# Substitutions in a nanobody against a DUF1508 protein

The starting design is a 123-residue nanobody modelled against a helical patch and the C-terminal strand of its target, a DUF1508 domain-containing protein from Lactobacillus sp. KimC2.

Target: MTTKSKYLIQVTDSENNKVYFEREEKWRLYFSSALFIAKLFDTYEEAEKTAKVVKKSVRKTSKVEITYTKEEKC

Starting design: QVQLVESGGGLVQAGGSLRLSCAASGSTSGFNSMGWYRQAPGKERELVAAISNGGVPYYADSVKGRFTISRDNAKNTVYLQMNSLKPEDTAVYYCNFRLYRISGNEIRYRSYWGKGTPVTVSS

Structure prediction before any mutation:
């Protein structure tokens, strides 16, 4: 059974710790290790625009990736 | 797969308190989150609070400071302590269990939902 695909933004630091982009609010970027609150983007293009902003805000040693996500039906 | 049993809803006066419980059973092993969503008539279902099996909580701004989510991993049970209740908290509250499977650069998940427990806050 097919479910909708979305995209999220993952940031991995040099020690392989992972956080997910949650939101931008009042010029601040928020991240969480809790996957369930990661912002989901409908298209790769939308995620890519935000990922560029995220890349400017994190350390150069951090890896910013756009990751596919799918909800499966039971 | 996963079954959810909710309890603790009801009718309460504004300013009062309620405690919701939700026990999960079945295939619950793995990276997951449990939490509470609510839906008032004519509105979309919204996330109220959630907590991962690692204990990291999240709260919607509208309930922060008034609601407390906690989890007993041994019992696979999540609790929502709702204090200082307001009429705008009136809704059907749904327990959610979300099970993740992460493979490469793909994240798959399944959501399981409770039947819902009505909460009415009278003025």
């Amino acid at each position: 059974m097919t479910t909708k695909s979305k995209y999220l933004i993952q940031v991995t630091d040099s020690e392989n710790n992972k956080v997910y982009f949650e939101r931008e609010e009042k010029w601040r970027l928020y991240f969480s290790s809790a996957l369930f609150i990661a912002k989901l983007f409908d298209t790769y293009e939308e995620a890519e625009k935000t990922a560029k902003v995220v890349k400017k805000s994190v350390r150069k040693t951090s890896k910013v990736e756009i990751t596919y996500t799918k909800e499966e039906k039971c | 797969q996963v079954q959810l049993v909710e309890s603790g809803g009801g009718l309460v006066q504004a300013g009062g308190s309620l405690r919701l419980s939700c026990a999960a059973s079945g295939s619950t092993s793995g990276f997951n989150s449990m939490g509470w969503y609510r839906q008032a008539p004519g509105k979309e279902r919204e996330l109220v609070a959630a907590i991962s099996n690692g204990g990291v909580p999240y709260y919607a701004d509208s309930v922060k400071g008034r609601f407390t989510i906690s989890r007993d991993n041994a019992k696979n049970t999540v609790y929502l302590q709702m204090n200082s209740l307001k009429p705008e908290d009136t809704a059907v509250y749904y327990c959610n269990f979300r099970l993740y499977r992460i493979s490469g650069n793909e994240i798959r998940y399944r959501s399981y939902w409770g039947k819902g427990t009505p909460v009415t806050v009278s003025s």

All structures and binding effects described here are computed, not measured. Numbering is sequential along each chain and follows no antibody scheme.

The binder's CDR3 runs alongside the strand, with N105, I107 and Y109 making backbone hydrogen bonds to the target's Y68, K70 and E72. Binder R101, R108 and R110 form salt bridges with target E72. At the helix, binder S33, A50, Y58 and Y100 surround target F36.

Each design is made from, and compared with, the best design so far.

## R98M+Y100W

Q: Judge the R98M+Y100W variant: does predicted binding drop?

A: Yes, it drops. In the starting CDR3, R98 grazes target F36, while Y100 rests against target L35 and F36 and hydrogen-bonds to the F36 backbone. The variant cannot be placed reliably. Tryptophan is bulkier and lacks tyrosine's hydroxyl, which may matter, but either substitution could be responsible. The starting design stays.

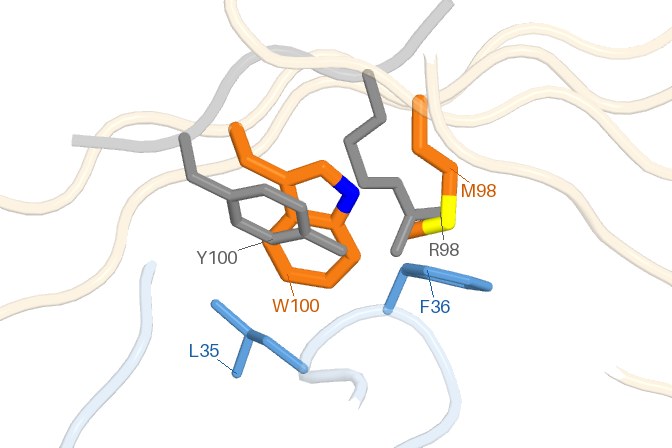
R98M+Y100W near target L35 and F36, with old side chains gray, new ones orange and target residues blue. Throughout, dashed lines are the polar contacts of just the one model drawn; only those that persist from model to model count as bonds in the text.

## F31D

Q: If F31D were made, would binding to the target suffer?

A: No, binding is predicted to improve. In CDR1, F31 leans on target L35, whereas D31 has no consistent target partner. The contacts do not explain the gain, though they suggest that this hydrophobic contact is dispensable. F31D is carried forward.

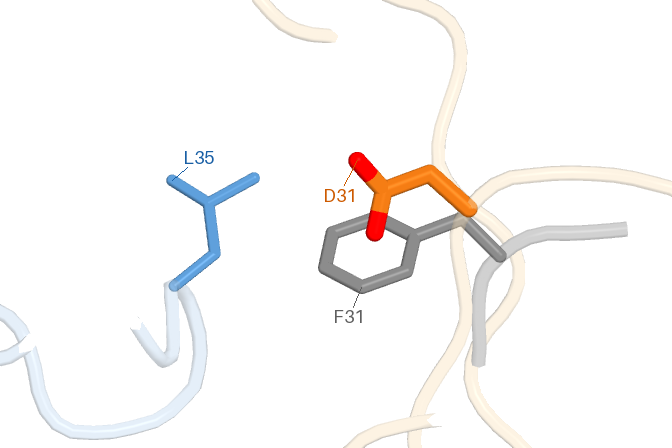
F31D beside target L35.

## R108Y

Q: Is predicted binding preserved in the R108Y variant?

A: Preserved and improved. In CDR3, R108 forms a salt bridge with target E72 but also sits near the positive target K70. Tyrosine lies against both, probably relieving the repulsion while covering their side chains. R108Y is kept, despite the loss of that salt bridge and of binder N105's backbone bond to target Y68.

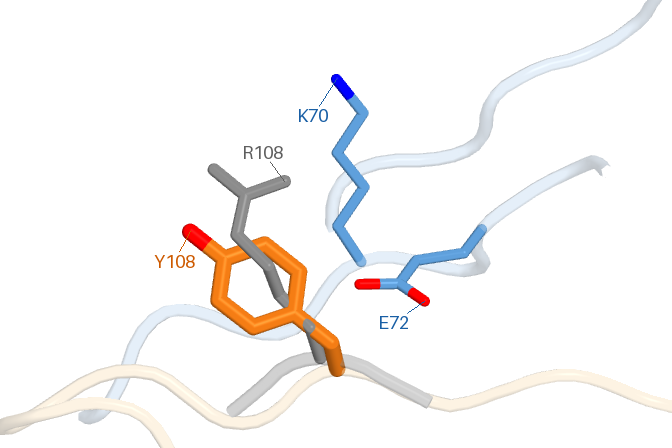
R108Y with target K70 and E72.

## V56S

Q: Judge the V56S variant: does predicted binding drop?

A: Yes, it drops. V56 in CDR2 sits against target A34, while serine only brushes target A34 and F36. The smaller, polar side chain seems to give up a useful hydrophobic contact, and valine stays.

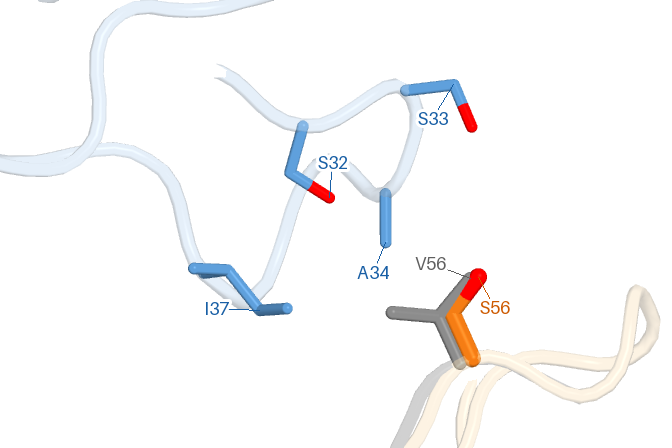
V56S near target S32, S33, A34 and I37.

## E106L

Q: If E106L were made, would binding suffer?

A: Yes, predicted binding would suffer greatly. E106 in CDR3 contacts target Y68, and leucine adds target T69 and K70. Binder N105 regains its backbone bond, but binder I107 loses target L8 and trades its hydrogen bond to target T69 for packing. Binder Y100 also loses its hydrogen bond. The added contacts may come at the cost of shifting the loop, and E106 stays.

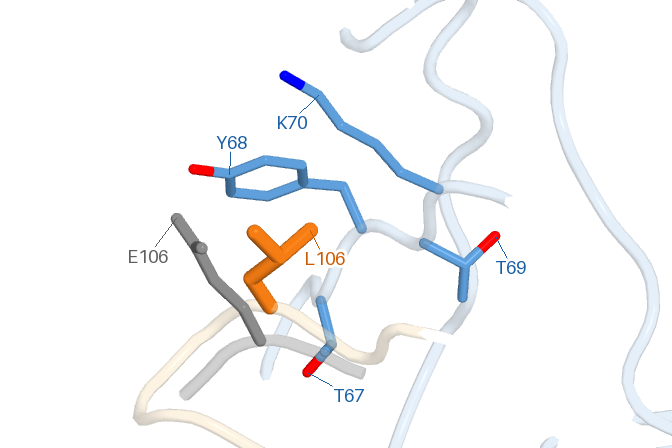
E106L along target T67, Y68, T69 and K70.

## S52F+I107S+Y109H+R110H

Q: Is predicted binding preserved with S52F+I107S+Y109H+R110H?

A: No, it is sharply reduced, and no dependable binding arrangement emerges. Beforehand, S52 in CDR2 touches target F36, I107 nestles among target L8, L35 and T67, and Y109 and R110 hold the target's C-terminal stretch. Removing the hydrophobic I107 is a plausible cause, but this design cannot isolate it. None of the substitutions is kept.

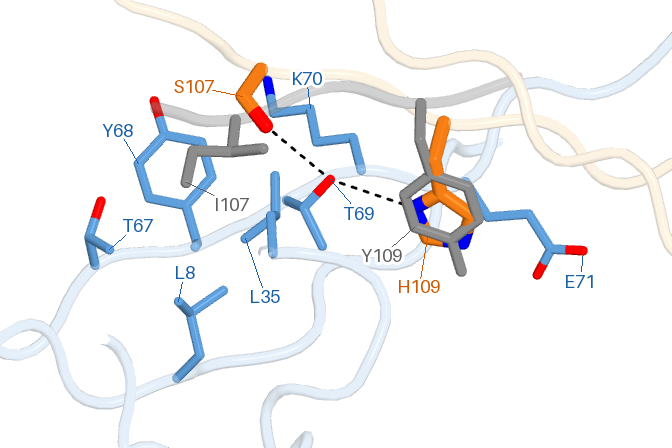
I107S and Y109H with target L8, L35 and T67 through E71.

## S52N

Q: Judge the S52N variant: does predicted binding drop?

A: No, it holds about steady. Serine and asparagine both meet target F36, so this CDR2 position appears to have room for a slightly larger polar group. With no clear gain, S52 stays.

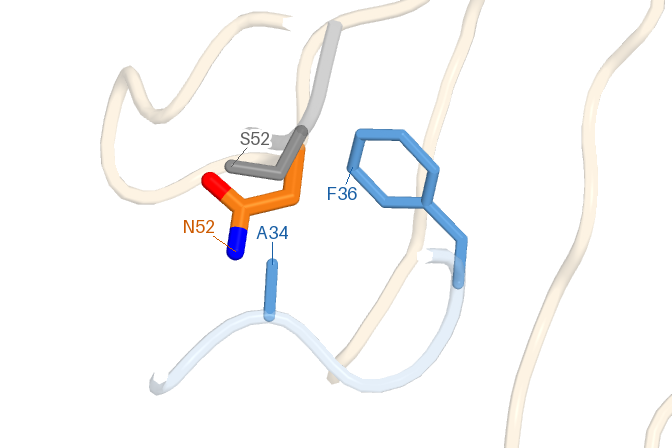
S52N next to target A34 and F36.

## N105F

Q: If N105F were made, would binding suffer?

A: Yes, binding is expected to suffer. N105 in CDR3 only skims target T67 and Y68. Phenylalanine brings a backbone bond to target Y68, and binder I107 gains contact with target T69, so the contacts do not explain the loss. Perhaps the ring is left exposed. N105 stays.

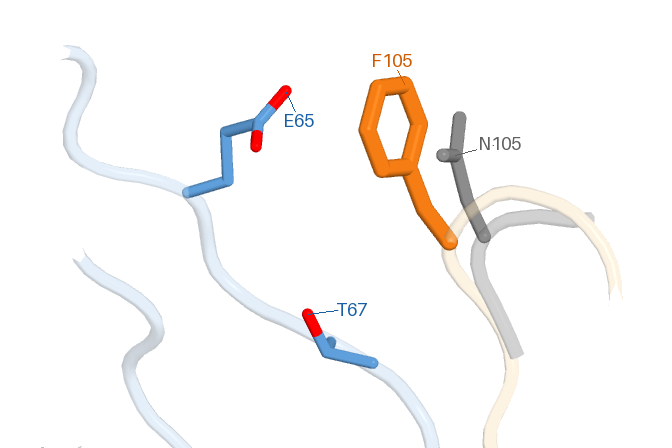
N105F near target E65 and T67.

## S33T

Q: Is predicted binding preserved in the S33T variant?

A: No, it is reduced. The binder's S33, in CDR1, lies against target F36, as does threonine. The added methyl group may crowd the ring, although the contacts show no difference. Serine is retained.

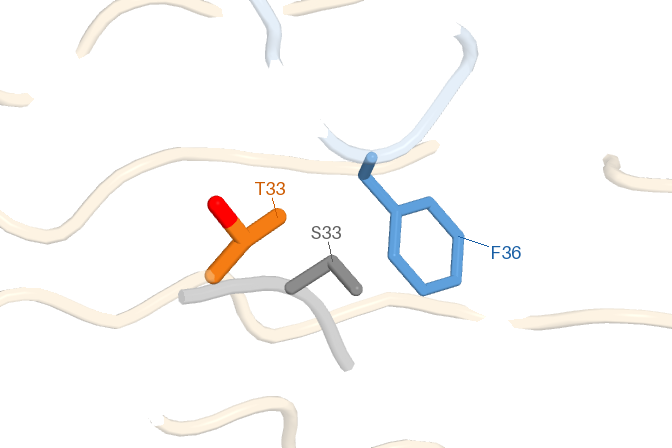
Binder S33T beside target F36.

## V56I+Y100F

Q: Judge the V56I+Y100F variant: does predicted binding drop?

A: Yes, it drops steeply. I56 keeps valine's contact with target A34 and also reaches target I37. F100 still covers target L35 and F36, but the hydrogen bond to the F36 backbone disappears with the hydroxyl. That loss is a likely contributor, though V56I may share the blame. Neither is kept.

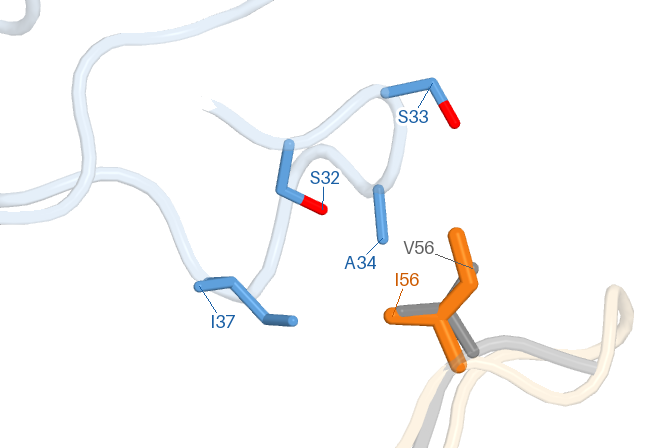
V56I with target S32, S33, A34 and I37.

## Y58F+S111R

Q: If Y58F+S111R were made, would binding suffer?

A: No, predicted binding would actually improve. In CDR2, F58 meets target F36 as tyrosine does. In CDR3, S111 hardly reaches target E71, whereas the long, positive arginine forms a salt bridge with it. This charge pair is the likelier source of the gain, but neither substitution is tested alone. Both are carried forward.

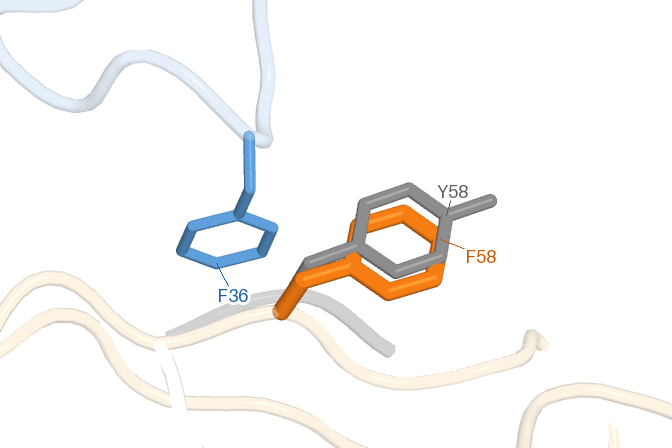
Y58F beside target F36.

## I107Y

Q: Is predicted binding preserved in the I107Y variant?

A: No, it is reduced. Tyrosine keeps the strand pairing, touches target Y20 and hydrogen-bonds to target Q10. However, contact with target L8 and the hydrogen bond to target T69 disappear, as does binder Y100's bond to target F36. The ring probably fits this hydrophobic site less well than isoleucine, which stays.

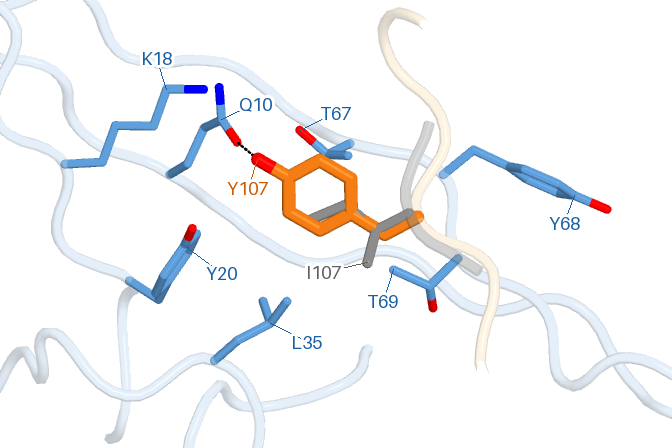
I107Y among target residues including Q10, Y20, L35 and T67.

## R110K

Q: Judge the R110K variant: does predicted binding drop?

A: No, it is essentially unchanged. Lysine still lies against target E72 but lacks arginine's salt bridge. That bridge seems to add little, perhaps because binder R101 also pairs with E72. The best design so far keeps R110.

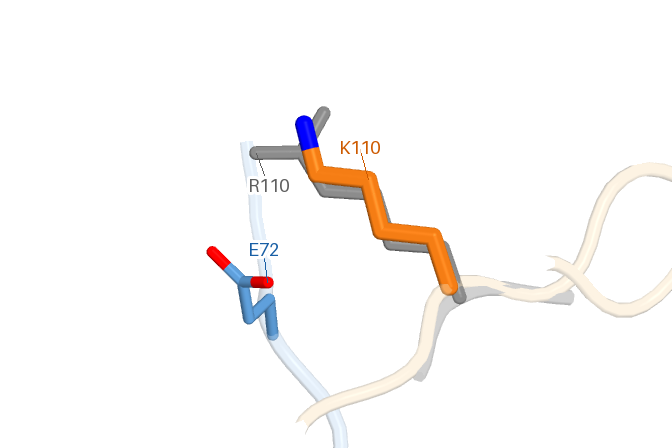
R110K next to target E72.

## V56N+E106V+R110K+R111D

Q: If V56N+E106V+R110K+R111D were made, would binding suffer?

A: Yes, modelled binding would suffer badly. N56 adds a hydrogen bond to target S33 and V106 adds contact with target K70, but K110 retains only a faint touch on target E72 and C74. D111 replaces the salt bridge to target E71 with neighboring negative charges, and binder I107 loses target L8 and its bond to target T69. Repulsion and a displaced loop may both contribute. Nothing is kept.

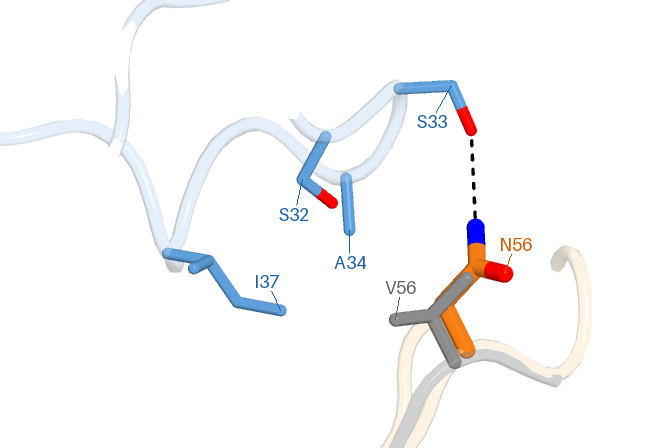
V56N near target S32, S33, A34 and I37.

## I51L+R98Q+Y109F+R110K

Q: Is predicted binding preserved with I51L+R98Q+Y109F+R110K?

A: Preserved and improved. Binder positions 51 in CDR2 and 98 in CDR3 remain at the fringe of target F36, and F109 keeps tyrosine's strand contacts. K110 gives up the salt bridge to target E72 but reaches target C74, while binder R111 and Y112 gain packing against target E71 and C74, respectively. A closer fit at the target's tail may explain the gain, though no single substitution can be credited. All four are carried forward.

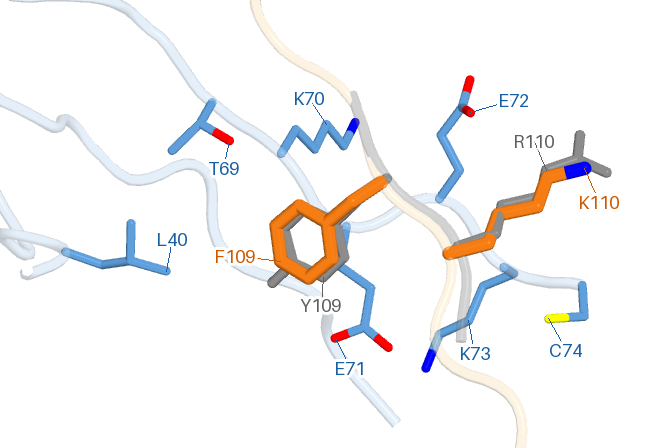
Y109F and R110K with target L40 and T69 through C74.

## I107Q

Q: Judge the I107Q variant: does predicted binding drop?

A: Yes, it falls a long way, and the complex cannot be modelled with confidence. I107 joins target L8, L35 and T67 through its side chain while its backbone pairs with the strand. A polar amide presumably cannot replace that hydrophobic anchor, and isoleucine stays.

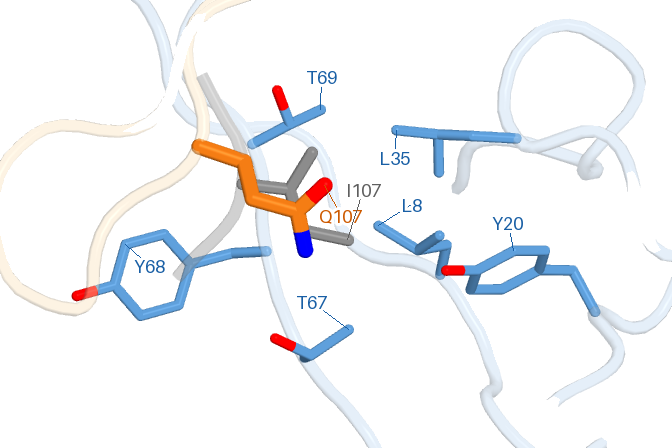
I107Q among target L8, Y20, L35 and T67 through T69.

## S52T+F58H+R101A+Y108M

Q: If S52T+F58H+R101A+Y108M were made, would binding suffer?

A: Yes, binding is predicted to suffer. T52 adds target A34, H58 adds target I37, and binder L47 and I102 reach the helix. However, A101 loses the salt bridge to target E72 and M108 loses target Y68. Binder Y100's packing against target F36 and binder I107's bond to target T69 also go. The losses apparently outweigh the gains, and the set is dropped.

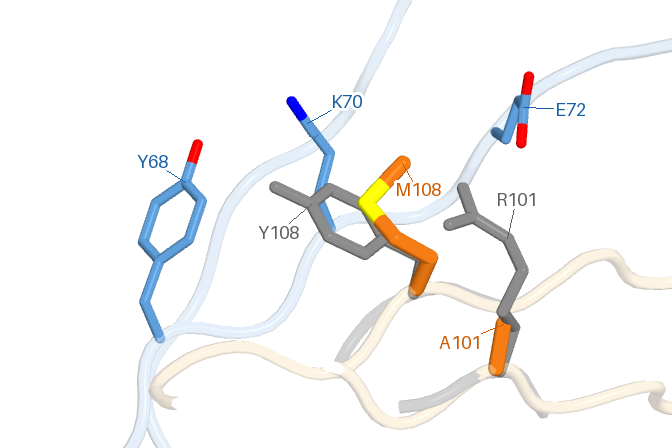
R101A and Y108M with target Y68, K70 and E72.

## A50R

Q: Is predicted binding preserved in the A50R variant?

A: No, it is reduced. Both side chains touch target F36 from CDR2, but with arginine, binder Y100 no longer lies against F36 and binder Y108 leaves target Y68. A long, charged residue probably crowds the space around the F36 ring. Alanine stays.

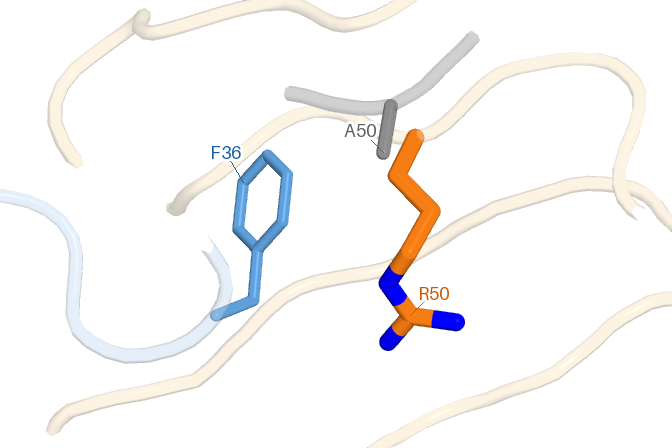
A50R beside target F36.

## Y100K+I107L

Q: Judge the Y100K+I107L variant: does predicted binding drop?

A: Yes, it drops severely, leaving no trustworthy placement. Both original CDR3 residues meet target L35, with Y100 also holding target F36 and I107 the strand. Lysine removes the ring and hydroxyl, while leucine changes the branching. Either could contribute, and neither is kept.

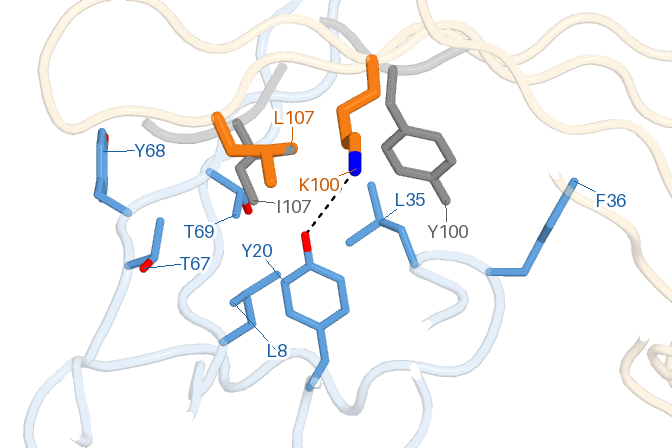
Y100K+I107L with target L8, Y20, L35, F36 and T67 through T69.

## The resulting design

The best design overall carries F31D+I51L+Y58F+R98Q+R108Y+Y109F+R110K+S111R. It is predicted to bind far better than the starting design, and its interface is modelled with confidence.

Final design: QVQLVESGGGLVQAGGSLRLSCAASGSTSGDNSMGWYRQAPGKERELVAALSNGGVPFYADSVKGRFTISRDNAKNTVYLQMNSLKPEDTAVYYCNFQLYRISGNEIYFKRYWGKGTPVTVSS

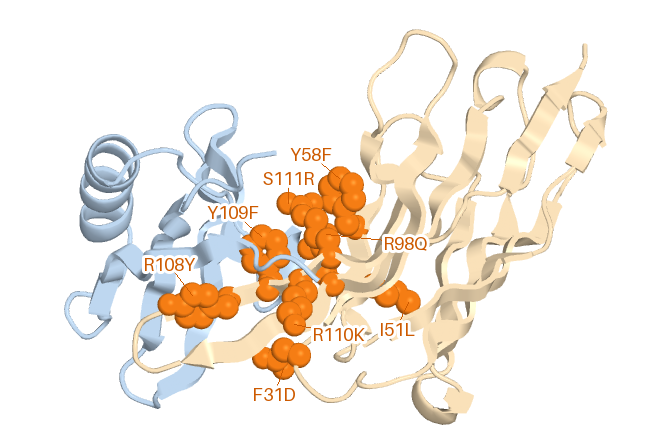
The whole final complex, with the target pale blue, the binder pale orange and side chains that differ from the start as orange spheres.

## What this target wants from a binder

The predictions favor a CDR3 whose backbone pairs with target Y68, K70 and E72, anchored by binder I107 against target L8, L35 and T67. Isoleucine fares better there than bulky tyrosine and much better than polar glutamine. Along the strand, the favored binder has glutamate at 106, an uncharged aromatic at 108 beside target K70, and another aromatic at 109. Arginines at 101 and 111 face target E72 and E71, although the evidence for 101, 109 and 111 comes from combined substitutions. Position 110 accepts arginine or lysine.

At the helix, the predictions favor enclosing target F36 with small binder residues at 33 and 50, serine or asparagine at 52, and aromatic rings at 58 and 100. Tyrosine at 100 also bonds to the target backbone, and every design replacing it fares worse, though always alongside other substitutions. Binder V56 suits target A34, and aspartate is preferred to phenylalanine at binder position 31.

The predictions argue against extra bulk at binder positions 33 and 50, like charges beside target K70 or E71, and new contacts gained at the expense of those made by binder Y100 and I107.